The target was a protein from Pseudomonadota containing an RNase H type-1 domain, and the sequence used may cover only one domain. Its site spanned helical surfaces, adjoining strands and nearby loops.

Target sequence: MESQHNWTVFIDGSAVPNPGRMRIGGVAYPASGASAIWFSRGLNGVGCNNEAEALAAIHALQWIRDEQQATHLVLCTDNSILAEQLRLPHPKRIERLASLYDKARTLLSLFESVEVRWIPRHRNAVADALARGDWEAAGVPAQ

Starting antibody Fv: VH: QVQLVQSGAEVKKPGASVKVSCKASGYTFTSKHIHWVRQAPGQGLEWMGYINLNNGRAKYNEKFRGKATMTSDTSASTAYMELSSLRSDDTAVYYCARPFDINEPEIYWGQGTTVTVSS VL: DIVMTQSPSTLSASVGDRVTITCKASQDIFFNFAWYQQKPGKAPKLLISDADYLASGVPSRFSGSGSGTEFTLTISSLQPDDFATYFCQQDDLGLWTFGQGTKLEIK

Predicted complex (target, then binder):
């Protein structure tokens, strides 16, 4: 029961070039040990890497709450600015991206328990590959 | 392929009830909510609510609370919407719809079920 | 409750015209927005999701733009098949609200 509602989600966003067309990706692992689920898609907007990372978080949070009814969440990102903005109770406001961080925090508040975890980039290889659209490098199960 | 197939047209008298079915195929039934939307003749689309197929709980537009009841039968991959105490202004086409998926940004609609309430 | 206000209510145009329909949300809904086309007696057909993502099988003459509170559907060169009613929809937090519709008529 608890394991069915407990999820660990890895996200990444990219803009190549930076700034440029954005892509997002993520992979979610249930504590139950069932198969991971994932997403990978392009966005139509042009933006920077930090904007893409924030959008990846927003999309992932909506996705995991709506589709898996997650209540306990660990959200992993290799973007230190995103991690700081979502972890701290009163982070320094970054005006250009403030509306995105505010939306992400609102979504986080819908969960019973949340941990936002920064991870080094090399430990985020699956989400990074999904954000680039490189399914073979991601090694994720077919959906 | 995702497909939502609804039950056939209904003609009812005022005060009766009606139960519309929506049979889903082409995806894991419990992985998505089913939404219900109505459209009175010559009118726009009106959201009635959804049923969460994982926990069986419905979220209603307040206008339809107490009027509509949304249920499901997972073994039949079928969602239901029941209207009680029908009035002539309940005459409409009723649609079921499967919401957006992040990897397949598509919303699928049933073909609609016409409910006519007349004396 | 989020209110979606479409304009215009009715639009008359000729084949080949560029037409634009707008929809305003009463609060910031980000990209949680869709456009539909509906013909008489048919279910709504999704045109655009996430404000600007063209749905499968929809001709490229359709495009969407906007974010936050103001959204636009554009048809770059109107075809006979495009005369229909168009609806906008918000789906922020899984709660749906539709605009009142725009009837696109042949001039």
């Amino acid at each position: 029961m608890e394991s069915q509602h407990n999820w660990t989600v890895f996200i990444d966003g990219s803009a190549v070039p930076n700034p440029g067309r954005m892509r997002i990706g993520g992979v979610a692992y249930p504590a139950s040990g069932a198969s991971a689920i994932w997403f990978s898609r392009g966005l139509n907007g042009v933006g920077c890497n930090n904007e893409a990372e924030a959008l990846a978080a927003i999309h992932a949070l909506q996705w995991i709450r709506d589709e898996q009814q997650a209540t306990h969440l660990v959200l992993c990102t290799d973007n230190s600015i995103l991690a700081e903005q979502l972890r701290l109770p009163h982070p320094k406001r970054i005006e250009r991206l403030a509306s995105l961080y505010d939306k992400a925090r609102t979504l986080l508040s819908l969960f019973e328990s949340v941990e936002v975890r920064w991870i080094p980039r090399h430990r985020n290889a699956v989400a990074d590959a999904l954000a680039r659209g490189d399914w073979e490098a991601a090694g994720v199960p077919a959906q | 392929q995702v497909q939502l197939v609804q039950s056939g047209a209904e003609v009812k008298k005022p005060g009766a009830s009606v139960k519309v079915s929506c049979k889903a195929s082409g995806y894991t039934f419990t992985s998505k909510h089913i939404h219900w939307v109505r459209q009175a003749p010559g009118q726009g689309l009106e959201w009635m609510g959804y049923i969460n197929l994982n926990n069986g709980r419905a979220k209603y537009n307040e206008k339809f609370r107490g009027k509509a009841t949304m249920t499901s039968d997972t073994s039949a991959s079928t969602a239901y919407m029941e209207l009680s105490s029908l009035r002539s202004d309940d005459t409409a086409v009723y649609y079921c719809a499967r919401p957006f998926d992040i990897n397949e940004p598509e919303i699928y609609w049933g073909q609609g079920t016409t409910v006519t309430v007349s004396s | 409750d989020i209110v979606m206000t479409q304009s215009p209510s009715t639009l008359s145009a000729s084949v080949g015209d560029r037409v634009t329909i707008t929809c305003k949300a009463s609060q910031d809904i980000f990209f949680n927005f869709a456009w539909y086309q509906q013909k008489p007696g048919k279910a709504p057909k999704l045109l655009i999701s996430d404000a600007d993502y063209l749905a499968s099988g929809v001709p490229s003459r359709f495009s969407g733009s906007g974010s936050g509170t103001e959204f636009t559907l554009t048809i770059s060169s109107l075809q006979p098949d495009d005369f229909a009613t168009y609806f906008c929809q918000q789906d922020d937090l899984g709660l749906w609200t539709f605009g009142q519709g725009t009837k696109l008529e042949i001039k």

Nothing was tested at the bench, so all structures and effects on binding were computed predictions. HC and LC mark the binder's heavy and light chains, each numbered sequentially.

At the start, HC Ile102, LC Phe30 and LC Phe31 supplied nonpolar contacts. HC Lys32, LC Asp50 and LC Asp92 formed salt bridges with target Glu67, Arg41 and Lys103, respectively. Each variant was built on the best design so far, the baseline, and compared with it.

The first variant combined HC p.Asn52Tyr, HC p.Ile102Tyr and LC p.Asp52Leu. HC Asn52 in CDR-H2 had grazed target Gln69, HC Ile102 in CDR-H3 had nestled against target Phe39, His59 and Trp63, and LC Asp52 in CDR-L2 had rested on target Asn44. The calculation disfavored the combination, and no reliable pose emerged. Tyrosine may have crowded the aromatic patch around HC position 102, but no mutation could be blamed individually.

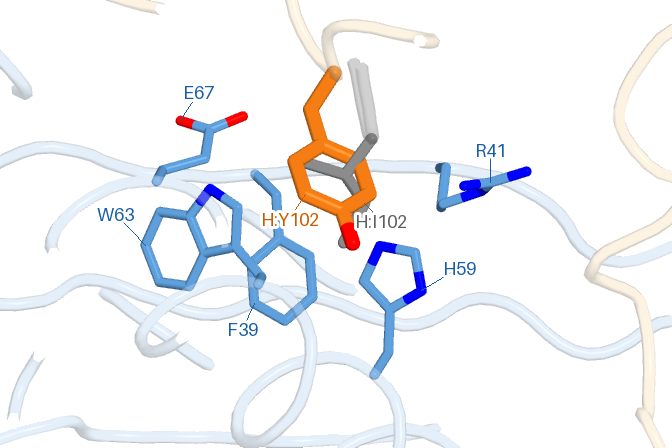
HC p.Ile102Tyr near target Phe39, His59 and Trp63, with the old side chain gray, the new one orange and target residues blue. Here and below, any dashes link polar atoms that lie close in one sampled model; the text counts only contacts that most of the models share.

LC p.Phe30Ile replaced a CDR-L1 ring that lay against target Ser99, Leu100 and Lys103. It was predicted to weaken binding. The new contacts were uncertain, though in this background the smaller isoleucine perhaps covered less of the helix.

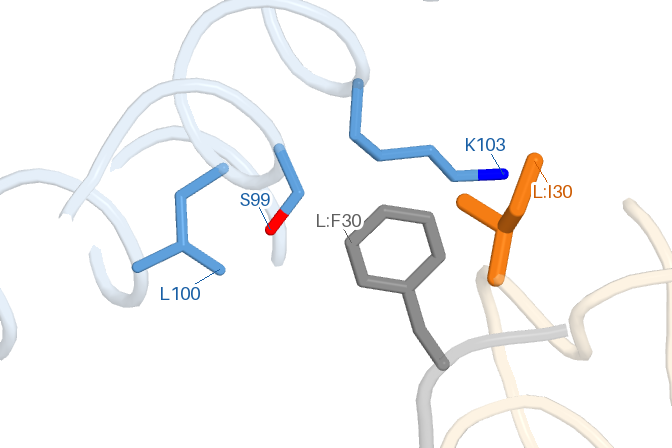
LC p.Phe30Ile, overlaid on the earlier pose, with target Ser99, Leu100 and Lys103.

In CDR-L3, LC p.Leu93Trp enlarged a residue that skimmed target Arg65, Lys103, Leu107 and Leu110. This mutation was expected to hurt. The binder could not be placed confidently, and the rigid indole may have needed more room than was available.

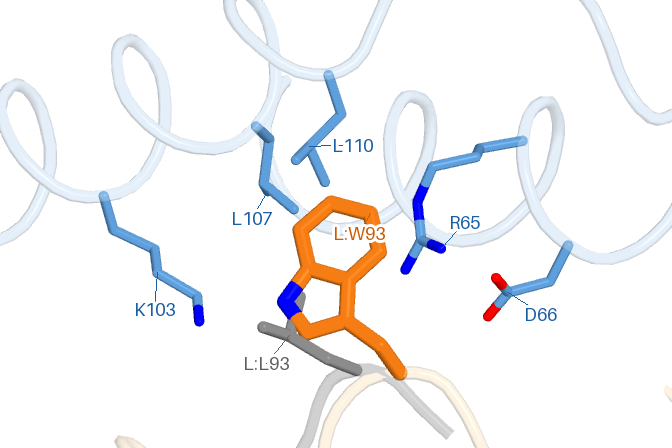
LC p.Leu93Trp, overlaid on the earlier pose, near target Arg65, Lys103, Leu107 and Leu110.

LC p.Phe31Ser exchanged the CDR-L1 side chain seated on target Leu55, Ile58 and His59. The exchange was predicted to destabilize the complex and gave no dependable pose. A small, polar serine probably could not bury this largely nonpolar patch as phenylalanine had.

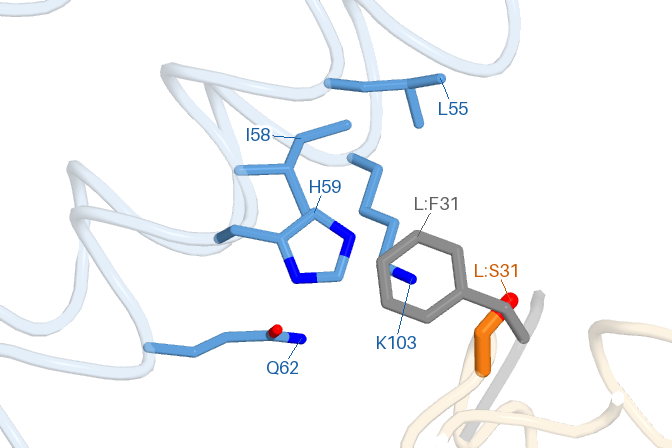
LC p.Phe31Ser beside target Leu55, Ile58 and His59.

HC p.Asn52Ser shortened the residue that just reached target Gln69. The calculation disfavored it. Its pose was unresolved, but a shorter side chain could plausibly have lost an already marginal contact.

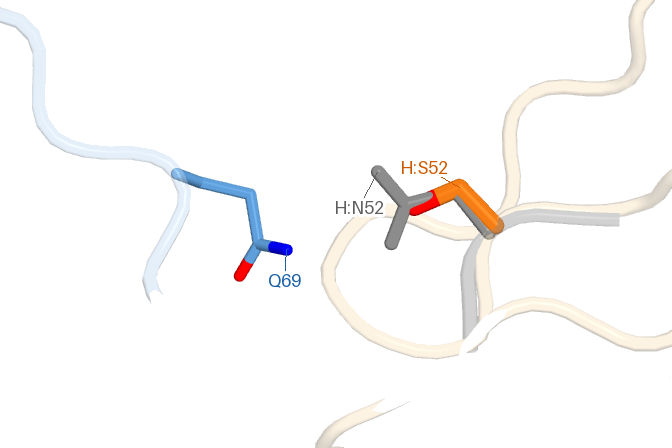
HC p.Asn52Ser, overlaid on the earlier pose, with target Gln69.

HC p.Thr30Asn altered a CDR-H1 position with no persistent target contact. Weaker binding was predicted, so the starting design remained the baseline. No trustworthy pose was obtained, and the contacts did not explain the result.

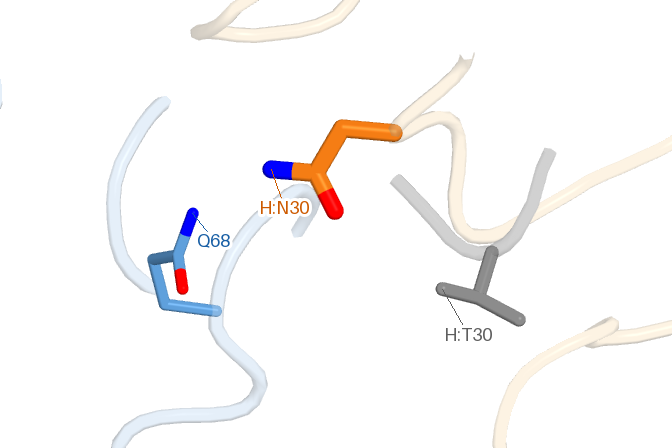
HC p.Thr30Asn, overlaid on the earlier pose, near target Gln68.

HC p.Asn52Phe put an aromatic ring in place of the amide that brushed target Gln69. It was predicted to strengthen binding and entered the baseline. The ring packed against Gln69, while LC Phe30 gained contact with target Ile58. Its broad face probably met the glutamine better than asparagine or serine could. The similar tyrosine had appeared only alongside other mutations, which may have masked a benefit.

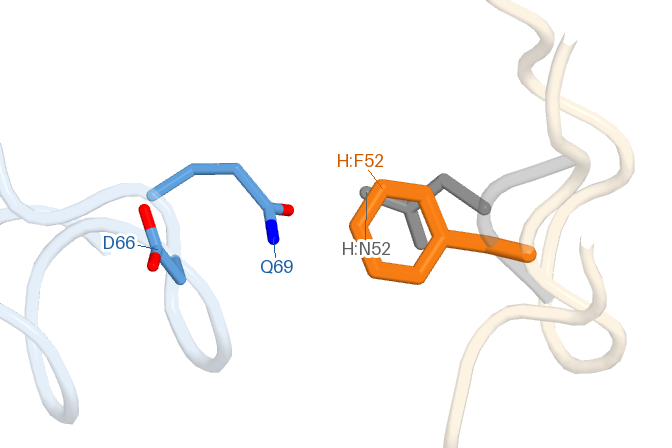
HC p.Asn52Phe near target Asp66 and Gln69, with the old binder overlaid on the new pose.

Also in CDR-H2, HC p.Arg57Asn replaced an arginine hydrogen-bonded to target Gln69. The calculation favored this mutation, and it was carried forward. Asparagine bonded to the same partner, so the contacts alone gave no explanation. A shorter side chain may have sacrificed less flexibility to make the bond.

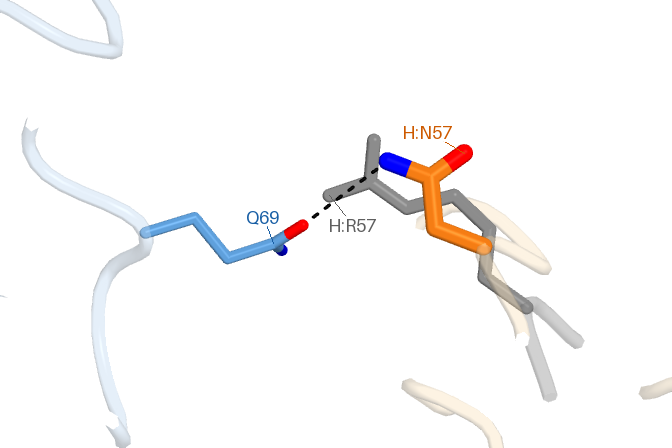
HC p.Arg57Asn beside target Gln69.

The next variant joined HC p.His33Arg, LC p.Phe30Ile and LC p.Asp92Phe. HC His33 in CDR-H1 had lightly touched target Asp66, LC Phe30 had covered target Ile58, Leu100 and Lys103, and LC Asp92 in CDR-L3 had paired with that lysine. Together they were predicted to strengthen binding greatly, and all three joined the baseline.

HC Arg33 formed a salt bridge with target Glu67. LC Ile30 lay against target Lys103 and Leu107, and LC Phe92 also met Leu107. Elsewhere, LC Asp28 took over the salt bridge to Lys103, and HC Pro105 settled against target Arg41. The likely gain came from adding a charge pair and covering a leucine while keeping the lysine partnered, though individual contributions were not isolated. LC p.Phe30Ile, disfavored alone, either suited its new surroundings or carried a cost that the others outweighed.

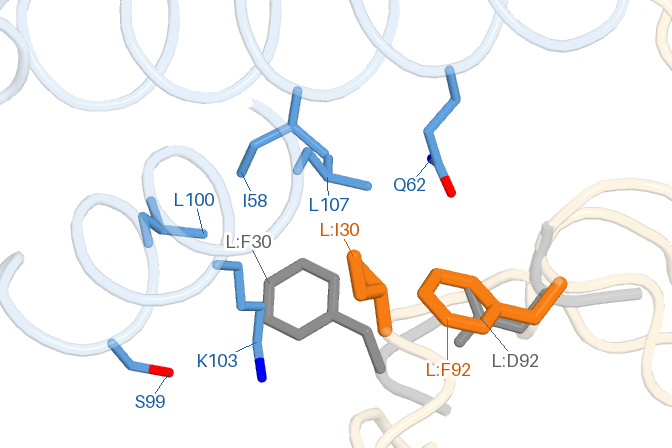
LC p.Phe30Ile and LC p.Asp92Phe near target Ile58, Leu100, Lys103 and Leu107.

HC p.Arg33Lys, HC p.Pro105Glu and LC p.Leu93Asn were then made together. The old residues had, respectively, bridged to target Glu67, leaned on target Arg41 from CDR-H3 and packed against target Leu110. This set was predicted to destabilize the complex severely and was dropped. With no reliable pose, the cause remained open: lysine has less reach than arginine, glutamate lacks proline's backbone restraint, and asparagine is a poor partner for leucine.

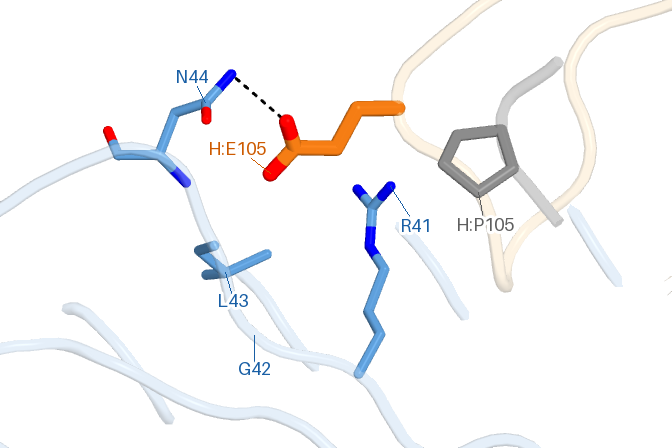
HC p.Pro105Glu near target Arg41, Gly42, Leu43 and Asn44.

LC p.Phe33Val reduced a CDR-L1 side chain that had no lasting contact with the target. Predicted binding was essentially unchanged, and the baseline kept phenylalanine. Valine made no steady contact either, suggesting that this position contributed little directly.

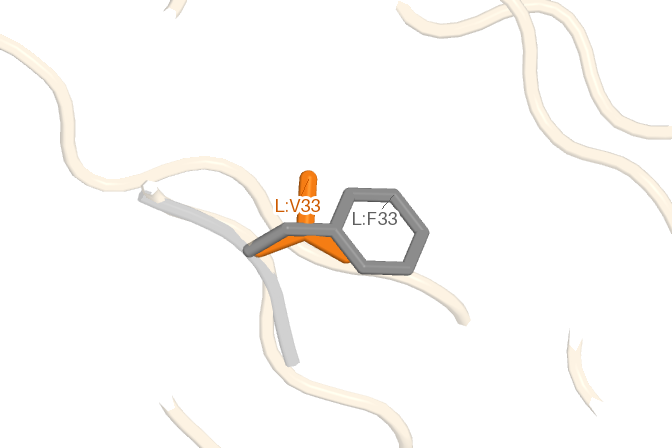
LC p.Phe33Val, with no target residue close enough to be drawn.

HC p.Ile102Phe changed the branched side chain lodged against target Phe39, His59 and Trp63. It was expected to hurt considerably and was not retained. Although its placement was uncertain, the result suggested that this patch suited a compact aliphatic group better than a ring, consistent with the earlier variant carrying tyrosine here.

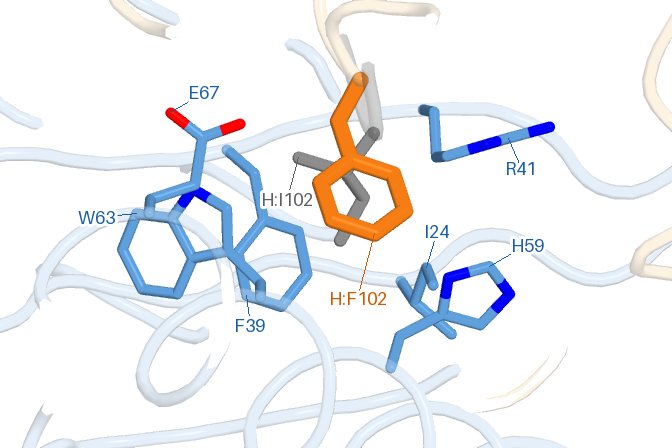
HC p.Ile102Phe among target Ile24, Phe39, His59 and Trp63.

LC p.Gly94Pro replaced a CDR-L3 glycine in glancing contact with target Asp66. The calculation disfavored it, leaving the baseline intact. Proline packed against Asp66 and LC Ser67 gained a hydrogen bond to target Lys103, but LC Asp28 lost its salt bridge to that lysine. A stiffer loop may have shifted the light chain, costing more than the new contacts returned.

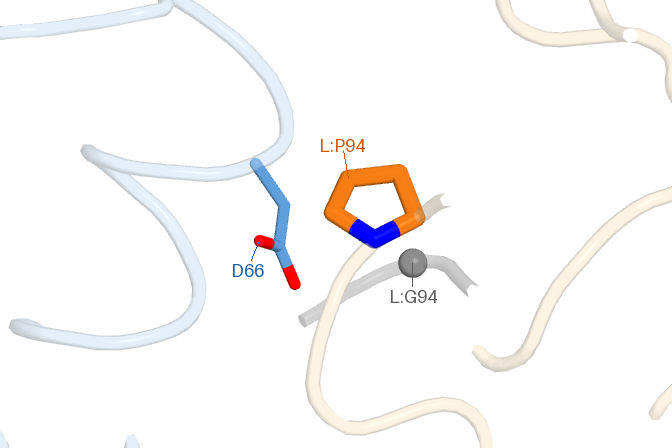
LC p.Gly94Pro beside target Asp66.

Another variant combined HC p.Phe29Thr, HC p.Phe52Thr and HC p.Asn103Leu. HC Phe29 in CDR-H1 had rested on target Gln143, and HC Phe52 on target Glu67 and Gln69. HC Asn103 in CDR-H3 had hydrogen-bonded to the backbone of target Trp38 and Ser40 while touching Phe39 between them. Much weaker binding was predicted, and the variant was set aside. No dependable pose resulted. Leucine's side chain cannot form hydrogen bonds and threonine offers less surface than phenylalanine, so any of the three could have contributed.

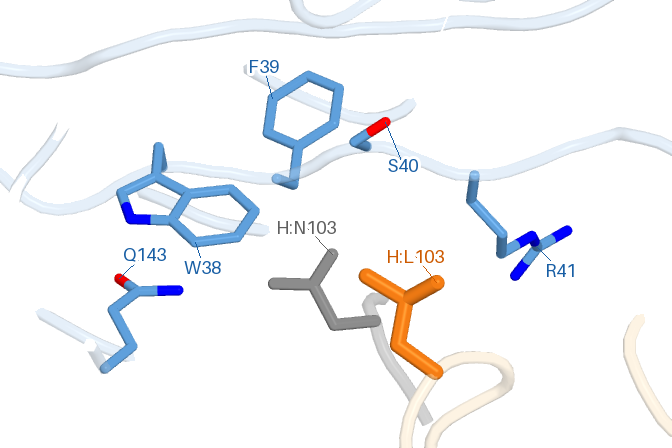
HC p.Asn103Leu, overlaid on the earlier pose, near target Trp38, Phe39 and Ser40.

The best design overall carried HC p.His33Arg, HC p.Asn52Phe, HC p.Arg57Asn, LC p.Phe30Ile and LC p.Asp92Phe. The calculation strongly favored it over the start, and its interface was modelled with confidence.

Final design: VH: QVQLVQSGAEVKKPGASVKVSCKASGYTFTSKRIHWVRQAPGQGLEWMGYIFLNNGNAKYNEKFRGKATMTSDTSASTAYMELSSLRSDDTAVYYCARPFDINEPEIYWGQGTTVTVSS VL: DIVMTQSPSTLSASVGDRVTITCKASQDIIFNFAWYQQKPGKAPKLLISDADYLASGVPSRFSGSGSGTEFTLTISSLQPDDFATYFCQQDFLGLWTFGQGTKLEIK

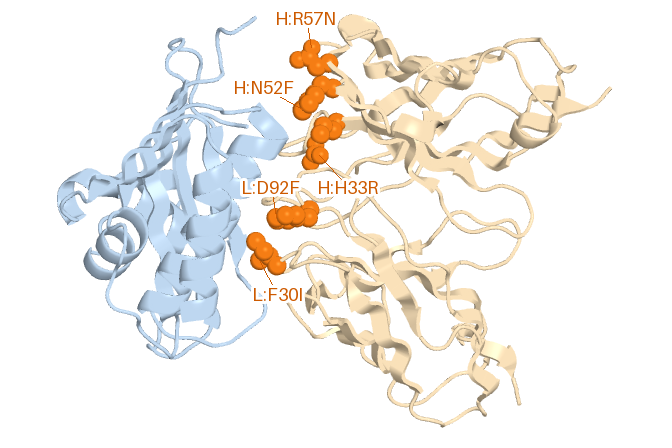
The whole final complex, with the target pale blue, the binder pale orange and side chains that differ from the start as orange spheres.

Taken together, the predictions favored nonpolar side chains matched in shape to each patch: a compact, branched HC Ile102 against target Phe39, His59 and Trp63, an aromatic LC Phe31 over target Leu55 and Ile58, and a ring at HC position 52 beside target Gln69. LC Ile30, Phe92 and Leu93 covered the helix bearing target Leu107 and Leu110, with the isoleucine favored only as part of a combination.

The preferred polar contacts included the HC Asn103 amide on the target's strand backbone and LC Asn32 bonded to target Gln62. Charges were complementary, with HC Arg33 facing target Glu67, LC Asp50 facing target Arg41 and LC Asp28 facing target Lys103. The predictions argued against a ring at HC 102, tryptophan at LC 93, serine at LC 31 or HC 52, asparagine at HC 30 and proline at LC 94.